User: How does an antibody grip a surface where aromatic rings and small alanines lie among many charged side chains? It has to cover the nonpolar patches without leaving charges stranded. My target is a CSD domain-containing protein from Legionellales, and the binder is an Fv.

Target: MSIKSIIQRLKDLFCKTSRMSGIIKFFDRKKRFGFIVSGNNEYFFHAAATDPRDFKALQDGQAVTFTITKGKKGPQADKIEIVR

Starting binder: VH: EVQLLESGGGLVQPGGSLRLSCAASGFTIDDYYMSWVRQAPGKGLEWVSSIIGEYDSIYYADSVKGRFTISRDNSKNTLYLQMNSLRAEDTAVYYCARGELDDGTVRGGLDVWGQGTTVTVSS VL: QAVLTQPASLSASPGASASLTCTLRSGLNVGGRAIYWYQQKPGSPPQYLLRYGSDSDKQQGSGVPSRFSGSKDASANAGILLISGLQSEDEADYYCMIKYYSTHVFGGGTKLTVL

In silico complex, binder last:
């Protein structure tokens, strides 16, 4: 294993995005957007930030995990996964 | 006929700025998933940014975050890409592309493409 | 590791079939995902060919001949673009694409030569 390979593995480890847990507070199926509550915060999301296979499971009260990314109006949720 | 026409490309020095436009005809851009995709000379396709839905859900590739801003003007049926802090590696043909929103999901398939506009970042 | 891997080149004879693969990296599953395919000829923008998710979830691009079709090879974790009855005008670069959450990821492309 080269020194270059070791450095790349360390970079990959430290670039992991923190995943959060939350509950879908609200999802508008026609407009394809909603909000996730996590702790004392709410995060906007669009269905584009979910796996297409999970679209039918998106509903109020659904437990999810997600990452935060910069959005137009502040932090928004991305890489949204259904907790089954 | 559905059409996308890009403009605003040109030669710019590193650190410079350009604003690309994409005029759409034959459909209303706020009903669709609109994207910018670029292609460096002799290279493959790279997604740059998308704007989706009536609430302007906006996403960027990591390589352009903080430097590029996607926007649209629905009254002019036009998509924009403001490119700041340009680097040599941003040299590419920039395509405007339309993605369908289907009933069940946001699939993101890019079914209509413009002809592209060329951005060259060079000293 | 690239998210989508395509062979750099492929050659096939006129009238034959070409099978172009798009392999997802370890940790992603081709099952349940739509794979999008694009054709690009020199000096031209990409053109949408088709998407394939399953036999009940597929779409042919407008004006794209039926000799272009999509499928999957689950054991290889790959999407497949099949081009039958190859014609000289099929010589082009072919890209696959998937939606990965908020992002779109393209393969590196395959140059198809018809000879």
């Amino acid at each position: 294993m080269s020194i270059k390979s070791i450095i790349q593995r360390l970079k990959d480890l430290f670039c992991k995005t923190s995943r959060m847990s939350g509950i879908i507070k609200f999802f508008d199926r026609k407009k394809r957007f909603g909000f996730i509550v996590s702790g004392n915060n709410e995060y906007f999301f669009h269905a584009a930030a979910t796996d297409p296979r999970d679209f039918k499971a998106l509903q109020d009260g659904q437990a999810v995990t997600f990452t935060i990314t910069k959005g137009k109006k502040g932090p928004q949720a991305d890489k949204i996964e259904i907790v089954r | 006929e559905v059409q996308l026409l890009e403009s605003g490309g040109g030669l710019v020095q590193p650190g410079g700025s350009l604003r690309l436009s994409c005029a759409a005809s034959g459909f209303t851009i706020d009903d669709y998933y609109m994207s910018w995709v670029r292609q460096a000379p002799g290279k493959g396709l790279e997604w740059v940014s998308s704007i989706i839905g009536e609430y302007d859900s906006i996403y960027y590739a990591d390589s352009v975050k903080g430097r590029f801003t996607i926007s649209r003007d629905n009254s002019k049926n036009t998509l924009y890409l403001q490119m700041n802090s340009l680097r040599a590696e941003d040299t590419a043909v920039y395509y405007c592309a339309r993605g369908e929103l289907d009933d069940g999901t946001v699939r993101g398939g890019l079914d209509v493409w413009g002809q592209g506009t060329t951005v060259t970042v060079s000293s | 590791q690239a998210v989508l891997t395509q062979p750099a080149s492929l050659s096939a004879s006129p009238g034959a079939s070409a099978s172009l693969t798009c392999t997802l990296r370890s940790g992603l599953n081709v099952g349940g995902r739509a794979i999008y395919w694009y054709q690009q000829k020199p000096g031209s923008p990409p053109q949408y060919l088709l998407r394939y998710g399953s036999d009940s979830d597929k779409q042919q691009g407008s004006g794209v001949p039926s000799r272009f079709s999509g499928s999957k090879d689950a054991s290889a974790n790959a999407g497949i673009l099949l081009i039958s009855g190859l014609q000289s005008e099929d010589e082009a670069d072919y890209y696959c694409m998937i939606k990965y959450y908020s992002t779109h990821v393209f393969g590196g492309g395959t140059k198809l030569t018809v000879l």

Expert: The site combines aromatic F33, F44, H46 and F55, an alanine run at A47 to A49, and charges such as K31, R53, K72 and D78. Target residues have no prefix, while H: and L: mark the binder's heavy and light chains, numbered sequentially rather than by an antibody scheme. All structures and outcomes here are computed, not measured. Each variant is compared with the reference, the best design so far.

User: What would you anticipate from H:E54G/H:I58M?

Expert: Essentially no change in predicted binding, so the reference stays. In CDR-H2, glycine gives up the salt bridge to K31, while methionine still rests against K72 but loses the backbone hydrogen bond to Q76. The contacts don't explain why these losses cost so little.

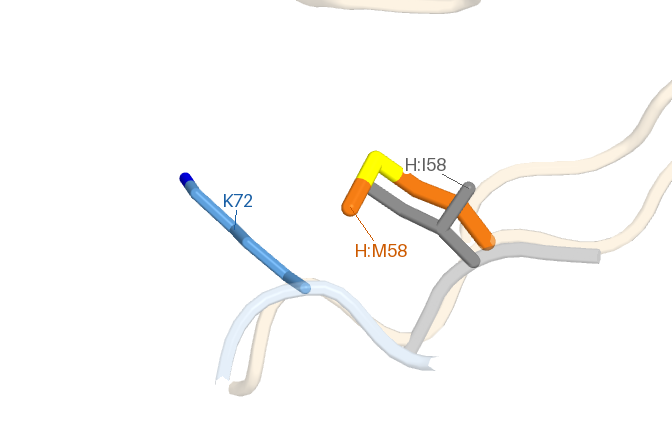
H:I58M beside target K72, with the old side chain gray, the new one orange and target residues blue. The close-ups each come from a single predicted structure, whose polar contacts are dashed; the description keeps to bonds found in a majority of the models.

User: True or false: L:G32A/L:Y101G binds less well than the reference.

Expert: True, as predicted. L:G32 in CDR-L1 only grazes R53, but L:Y101 in CDR-L3 lies against A49, T50, D51, K79 and E81. The variant cannot be placed reliably on the target. Losing that broad ring is the likelier cause, though neither substitution is isolated.

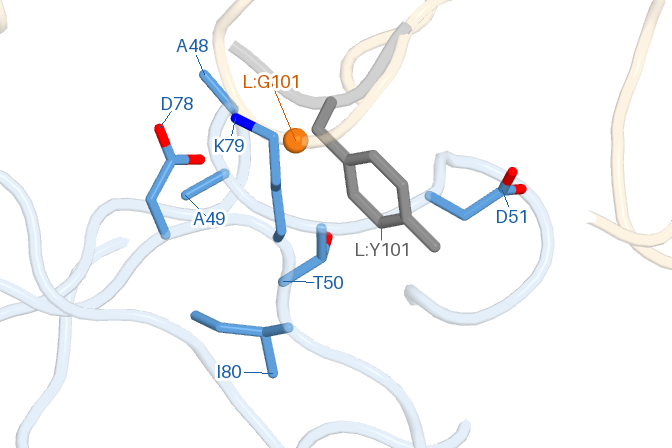
L:Y101G with target A48 to D51 and D78 to I80.

User: Does H:Y55W/H:G104H hold the target any differently?

Expert: Not really; the modelled hold is the same. Tryptophan in CDR-H2 reaches F44 as well as F33. In CDR-H3, histidine loses glycine's faint touch on target F55, and H:T105 leaves P52. Gains and losses may cancel.

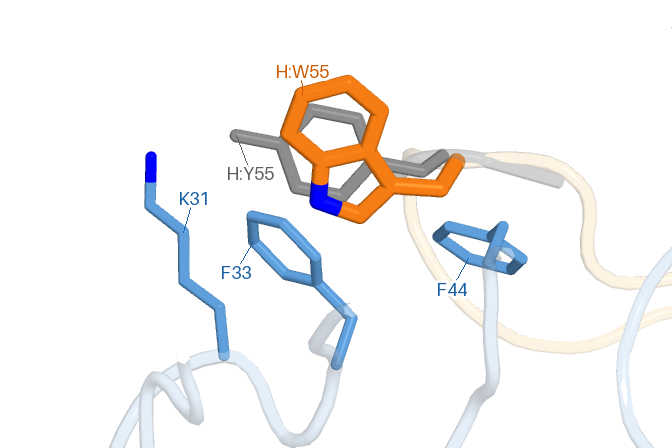
H:Y55W near target K31, F33 and F44.

User: Would binding get stronger with H:Y55M/H:G104Y?

Expert: No, it is expected to stay about the same. Methionine also spans F33 and F44, tyrosine merely brushes target F55 as glycine does, and L:R33 gains a salt bridge to D51. The F33/F44 patch seems to accept several kinds of hydrophobic side chain.

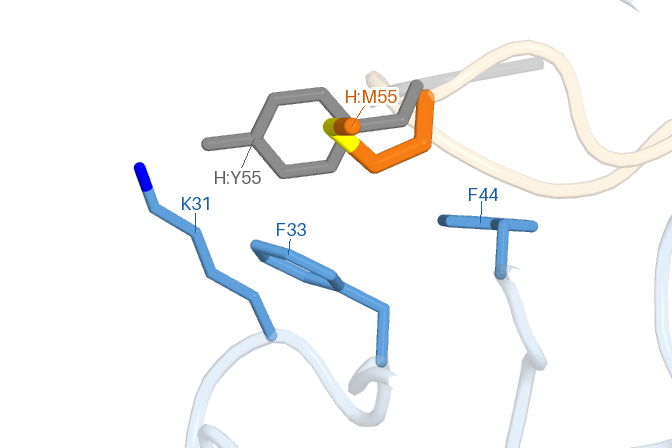
H:Y55M near target K31, F33 and F44.

User: Is L:Y101F/L:S102G going to bind worse?

Expert: Yes, far worse by prediction, with no dependable bound arrangement. Two hydroxyls disappear from CDR-L3, where L:Y101 hydrogen-bonds to E81 and L:S102 to D78. Glycine may also loosen the backbone that pairs with A48. This pair alone cannot show which loss matters.

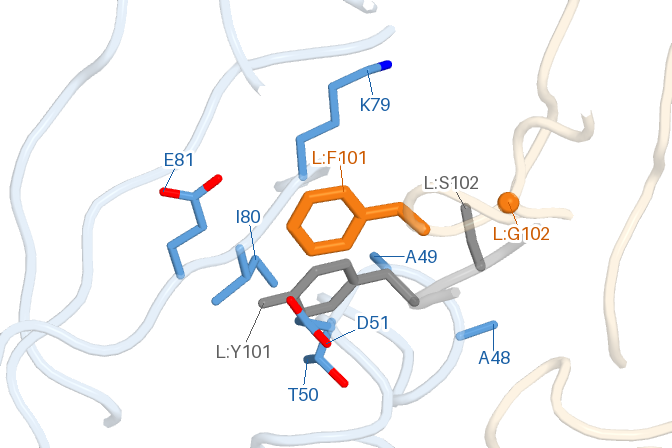
L:Y101F/L:S102G with target A48 to D51 and K79 to E81.

User: Does H:I58T/L:Y101F improve binding?

Expert: Yes, predicted binding improves, and this becomes the reference. Phenylalanine keeps tyrosine's packing without the E81 hydrogen bond, so that hydroxyl looks dispensable. Threonine keeps the backbone bond to Q76 but no longer leans on K72. These contacts don't explain the gain, and neither substitution can take sole credit.

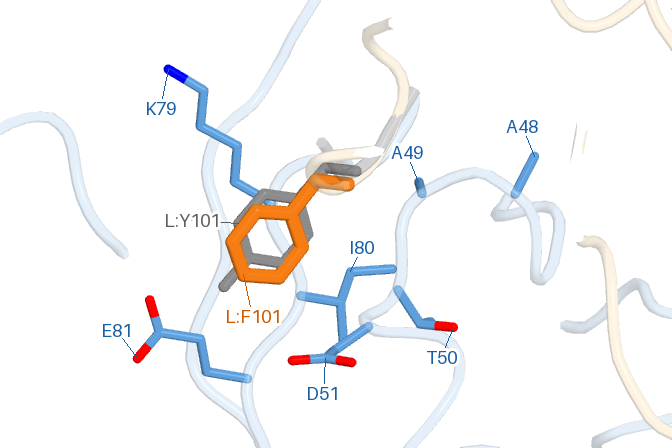
L:Y101F with target A48 to D51 and K79 to E81.

User: What outcome would you expect from H:Y59H?

Expert: A large predicted decline. This CDR-H2 tyrosine sits against A49 and D78, whereas histidine only skims Q76 and D78. L:K99 also loses its hydrogen bond to the T50 backbone. The smaller, more polar ring probably fills this space poorly.

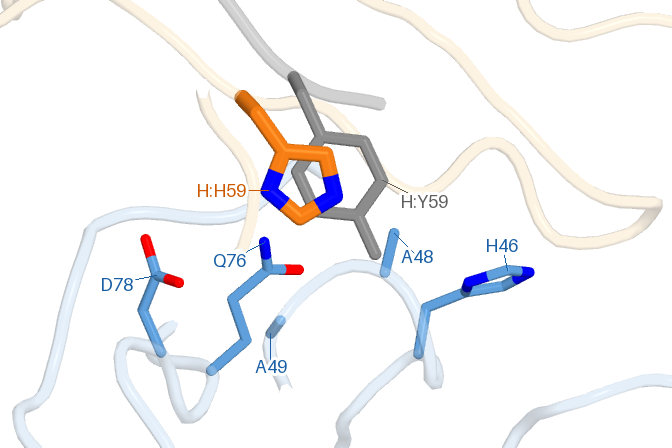
H:Y59H among target H46, A48, A49, Q76 and D78.

User: True or false: H:S57A falls short of the reference.

Expert: False; it is predicted to bind better and is carried forward. Serine in CDR-H2 hardly meets F44, H46 and Q76 in the reference, while alanine settles against F44 and H46. A methyl group plausibly suits these rings better than a hydroxyl that must shed water. Elsewhere, H:D62 gains a salt bridge to K16 and H:V106 loses contact with R32.

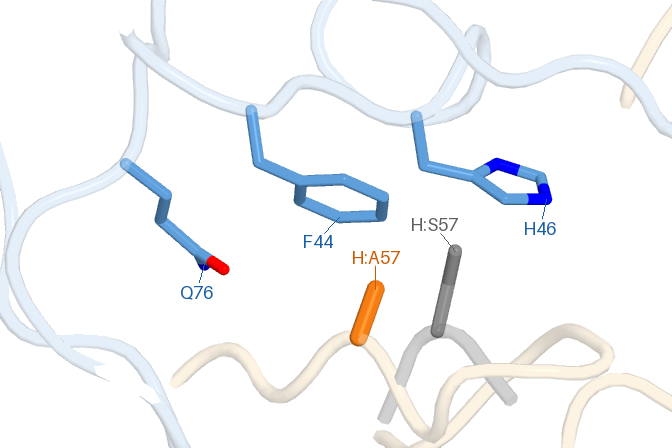
H:S57A beside target F44, H46 and Q76.

User: If we swap in H:T105D/L:G32D, does the hold change?

Expert: Yes, the modelled hold weakens. H:D105 in CDR-H3 abandons threonine's packing against target F55 and only grazes R32. L:D32 forms a salt bridge with R53, as does L:R33 with D51, but L:G31 loses its backbone hydrogen bond to R53. The new charge pairs apparently fail to repay what is displaced.

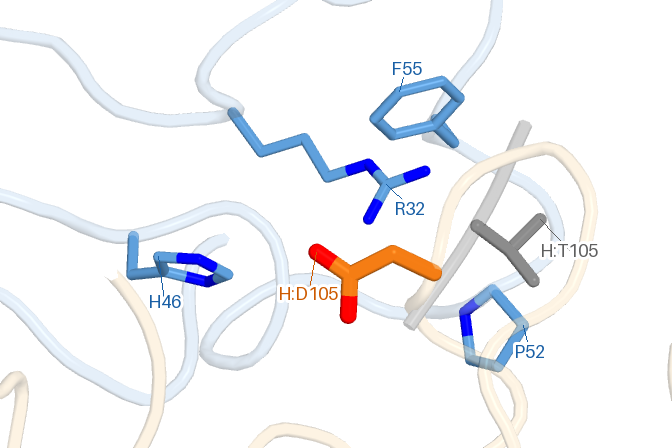
H:T105D with target R32, H46, P52 and F55.

User: If the binder carried H:T105D/H:R107Y, would binding strengthen?

Expert: No, it is predicted to weaken. Where the CDR-H3 arginine has no lasting contact, tyrosine hydrogen-bonds to the A47 and A48 backbone and presses against A48 and P52. However, H:D105 leaves target F55, H:V106 and L:K99 lose their respective packing and hydrogen bond with A48, and the K16 salt bridge goes. Tyrosine may be competing with existing partners of the alanine run.

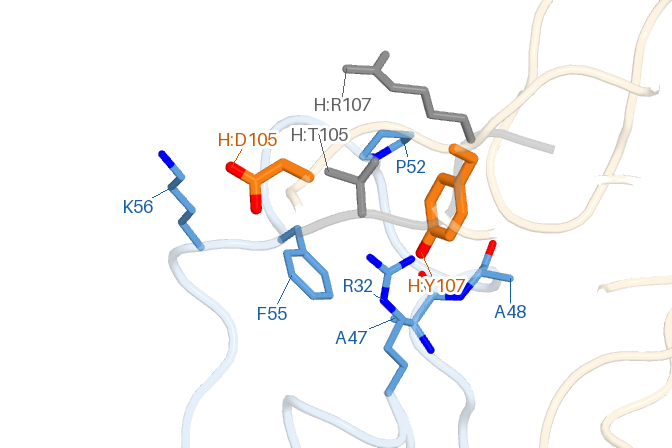
H:T105D/H:R107Y with target R32, A47, A48, P52 and F55.

User: Will H:I52V/H:Y55F bind worse?

Expert: No, better by computation, making it the new reference. Valine retains isoleucine's contact with H46, and phenylalanine covers F33 and F44, as tyrosine does in the previous reference. H:Y59 gains packing against A48, while the K16 salt bridge is lost. Trimming both side chains may let CDR-H2 seat more snugly, but their contributions aren't separated.

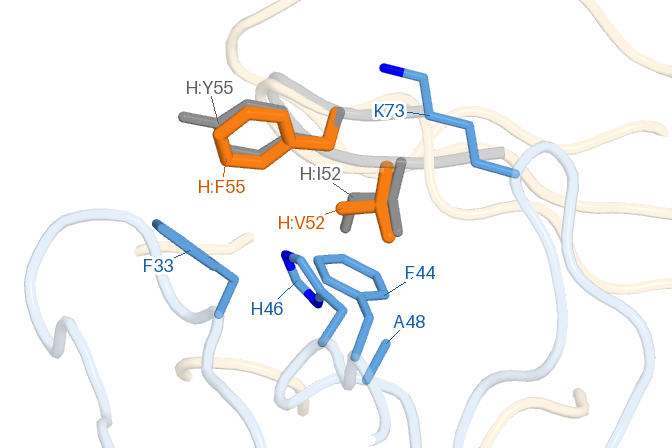
H:I52V/H:Y55F near target F33, F44, H46 and A48.

User: What would you anticipate for H:Y59E?

Expert: A steep drop in predicted binding. Tyrosine now covers A48 and A49, and with glutamate no trustworthy complex emerges. Glutamate removes the ring and may bring negative charge near D78. Together with the histidine result, this suggests a need for a large, mostly nonpolar ring.

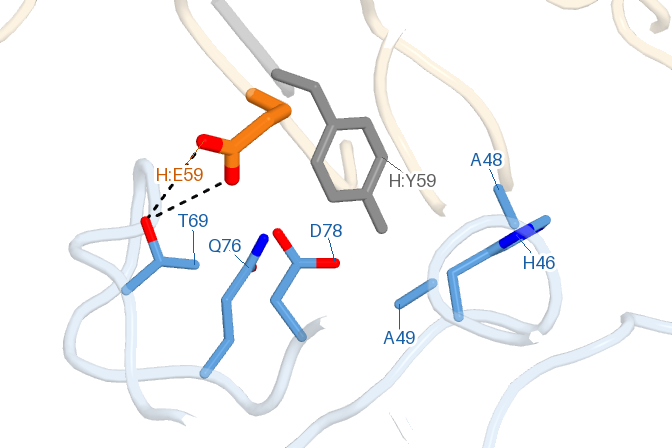
H:Y59E among target H46, A48, A49, Q76 and D78.

User: True or false: with H:D30S/H:T105D, the binder no longer matches the reference.

Expert: False; it is predicted to bind about as well. Neither side chain at H:30 in CDR-H1 engages the target steadily. H:D105 loses threonine's backbone hydrogen bond to R32 but this time stays against target F55, which may be why it is tolerated. The reference is unchanged.

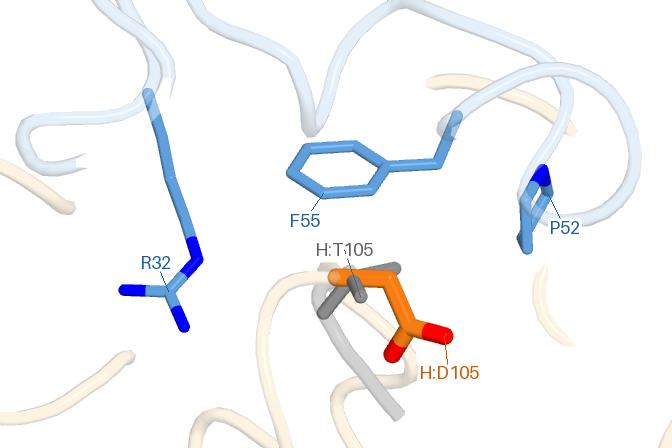
H:T105D beside target R32, P52 and F55.

User: Does H:T28S/H:D30S alter the grip?

Expert: Not really; the computed grip is as before. Both CDR-H1 positions lack persistent target contacts before and after, so they probably contribute little.

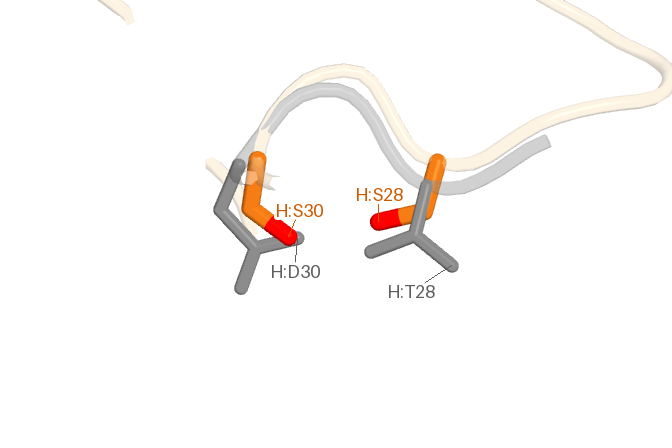
H:T28S/H:D30S, with no target residue close enough to draw.

User: On the current reference, would H:T105D/L:G32D strengthen binding?

Expert: No, predicted binding weakens again. The salt bridges to R53 and D51 return, L:G31 again loses its bond to R53, and H:D105 only brushes R32, P52 and F55. Since H:T105D is tolerated alongside H:D30S, suspicion falls on L:G32D or on the combination.

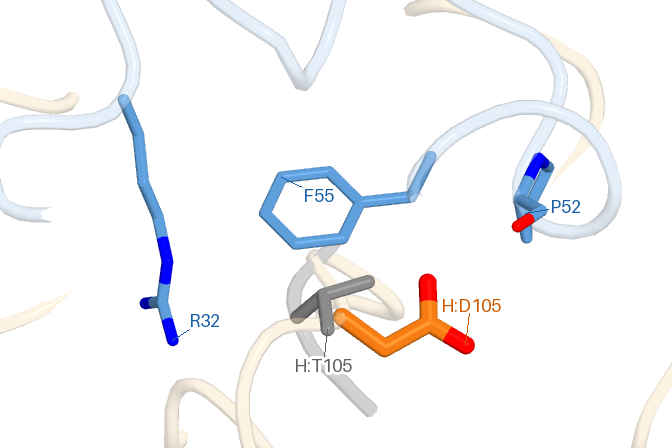
H:T105D with target R32, P52 and F55.

User: Is H:T105D/L:S102G going to bind worse?

Expert: Yes, much worse in the prediction. L:G102 keeps the backbone pairing with A48 but loses serine's hydrogen bond to D78. H:D105 gives up the R32 bond and just skims P52 and F55. Both variants containing L:S102G fall sharply, while their partner substitutions are tolerated elsewhere. That implicates the serine, although it is never changed alone.

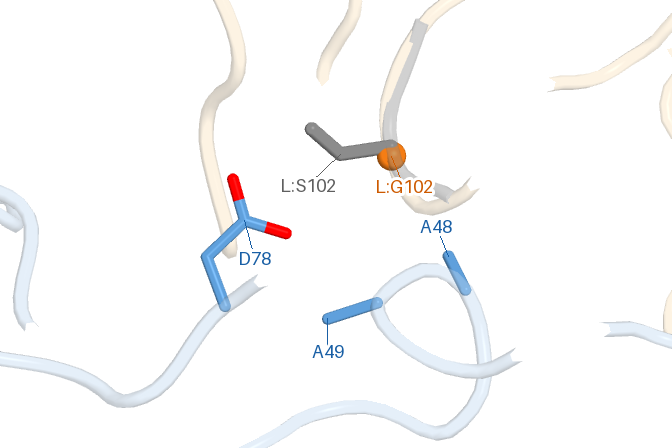
L:S102G beside target A48, A49 and D78.

User: Which design comes out best, and what does this target want?

Expert: The best carries H:I52V/H:Y55F/H:S57A/H:I58T/L:Y101F. It is predicted to bind far better than the start, with a confidently modelled interface.

Final binder: VH: EVQLLESGGGLVQPGGSLRLSCAASGFTIDDYYMSWVRQAPGKGLEWVSSIVGEFDATYYADSVKGRFTISRDNSKNTLYLQMNSLRAEDTAVYYCARGELDDGTVRGGLDVWGQGTTVTVSS VL: QAVLTQPASLSASPGASASLTCTLRSGLNVGGRAIYWYQQKPGSPPQYLLRYGSDSDKQQGSGVPSRFSGSKDASANAGILLISGLQSEDEADYYCMIKYFSTHVFGGGTKLTVL

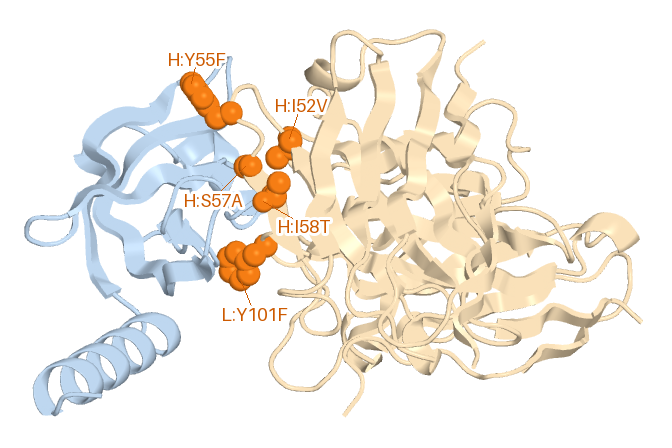
The whole final complex, with the target pale blue, the binder pale orange and side chains that differ from the start as orange spheres.

The predictions favor a closely fitting, nonpolar CDR-H2 over the target's aromatic patch: H:V52 on H46, a small H:A57 against F44 and H46, and a hydrophobic side chain such as H:F55 across F33 and F44. Around the alanine run, they favor large rings at H:59 and L:101, with no hydroxyl needed on the latter, and room for H:V106 and L:K99 to reach A48.

Among polar contacts, the best supported is L:S102 bonding to D78. The favored design also keeps backbone hydrogen bonds from H:T58 to Q76, L:G31 to R53 and H:T105 to R32, with that last threonine resting on target F55.

The predictions argue against histidine or glutamate at H:59, glycine at L:101 or L:102, and new salt bridges or bulky side chains that come at the expense of existing packing and backbone hydrogen bonds.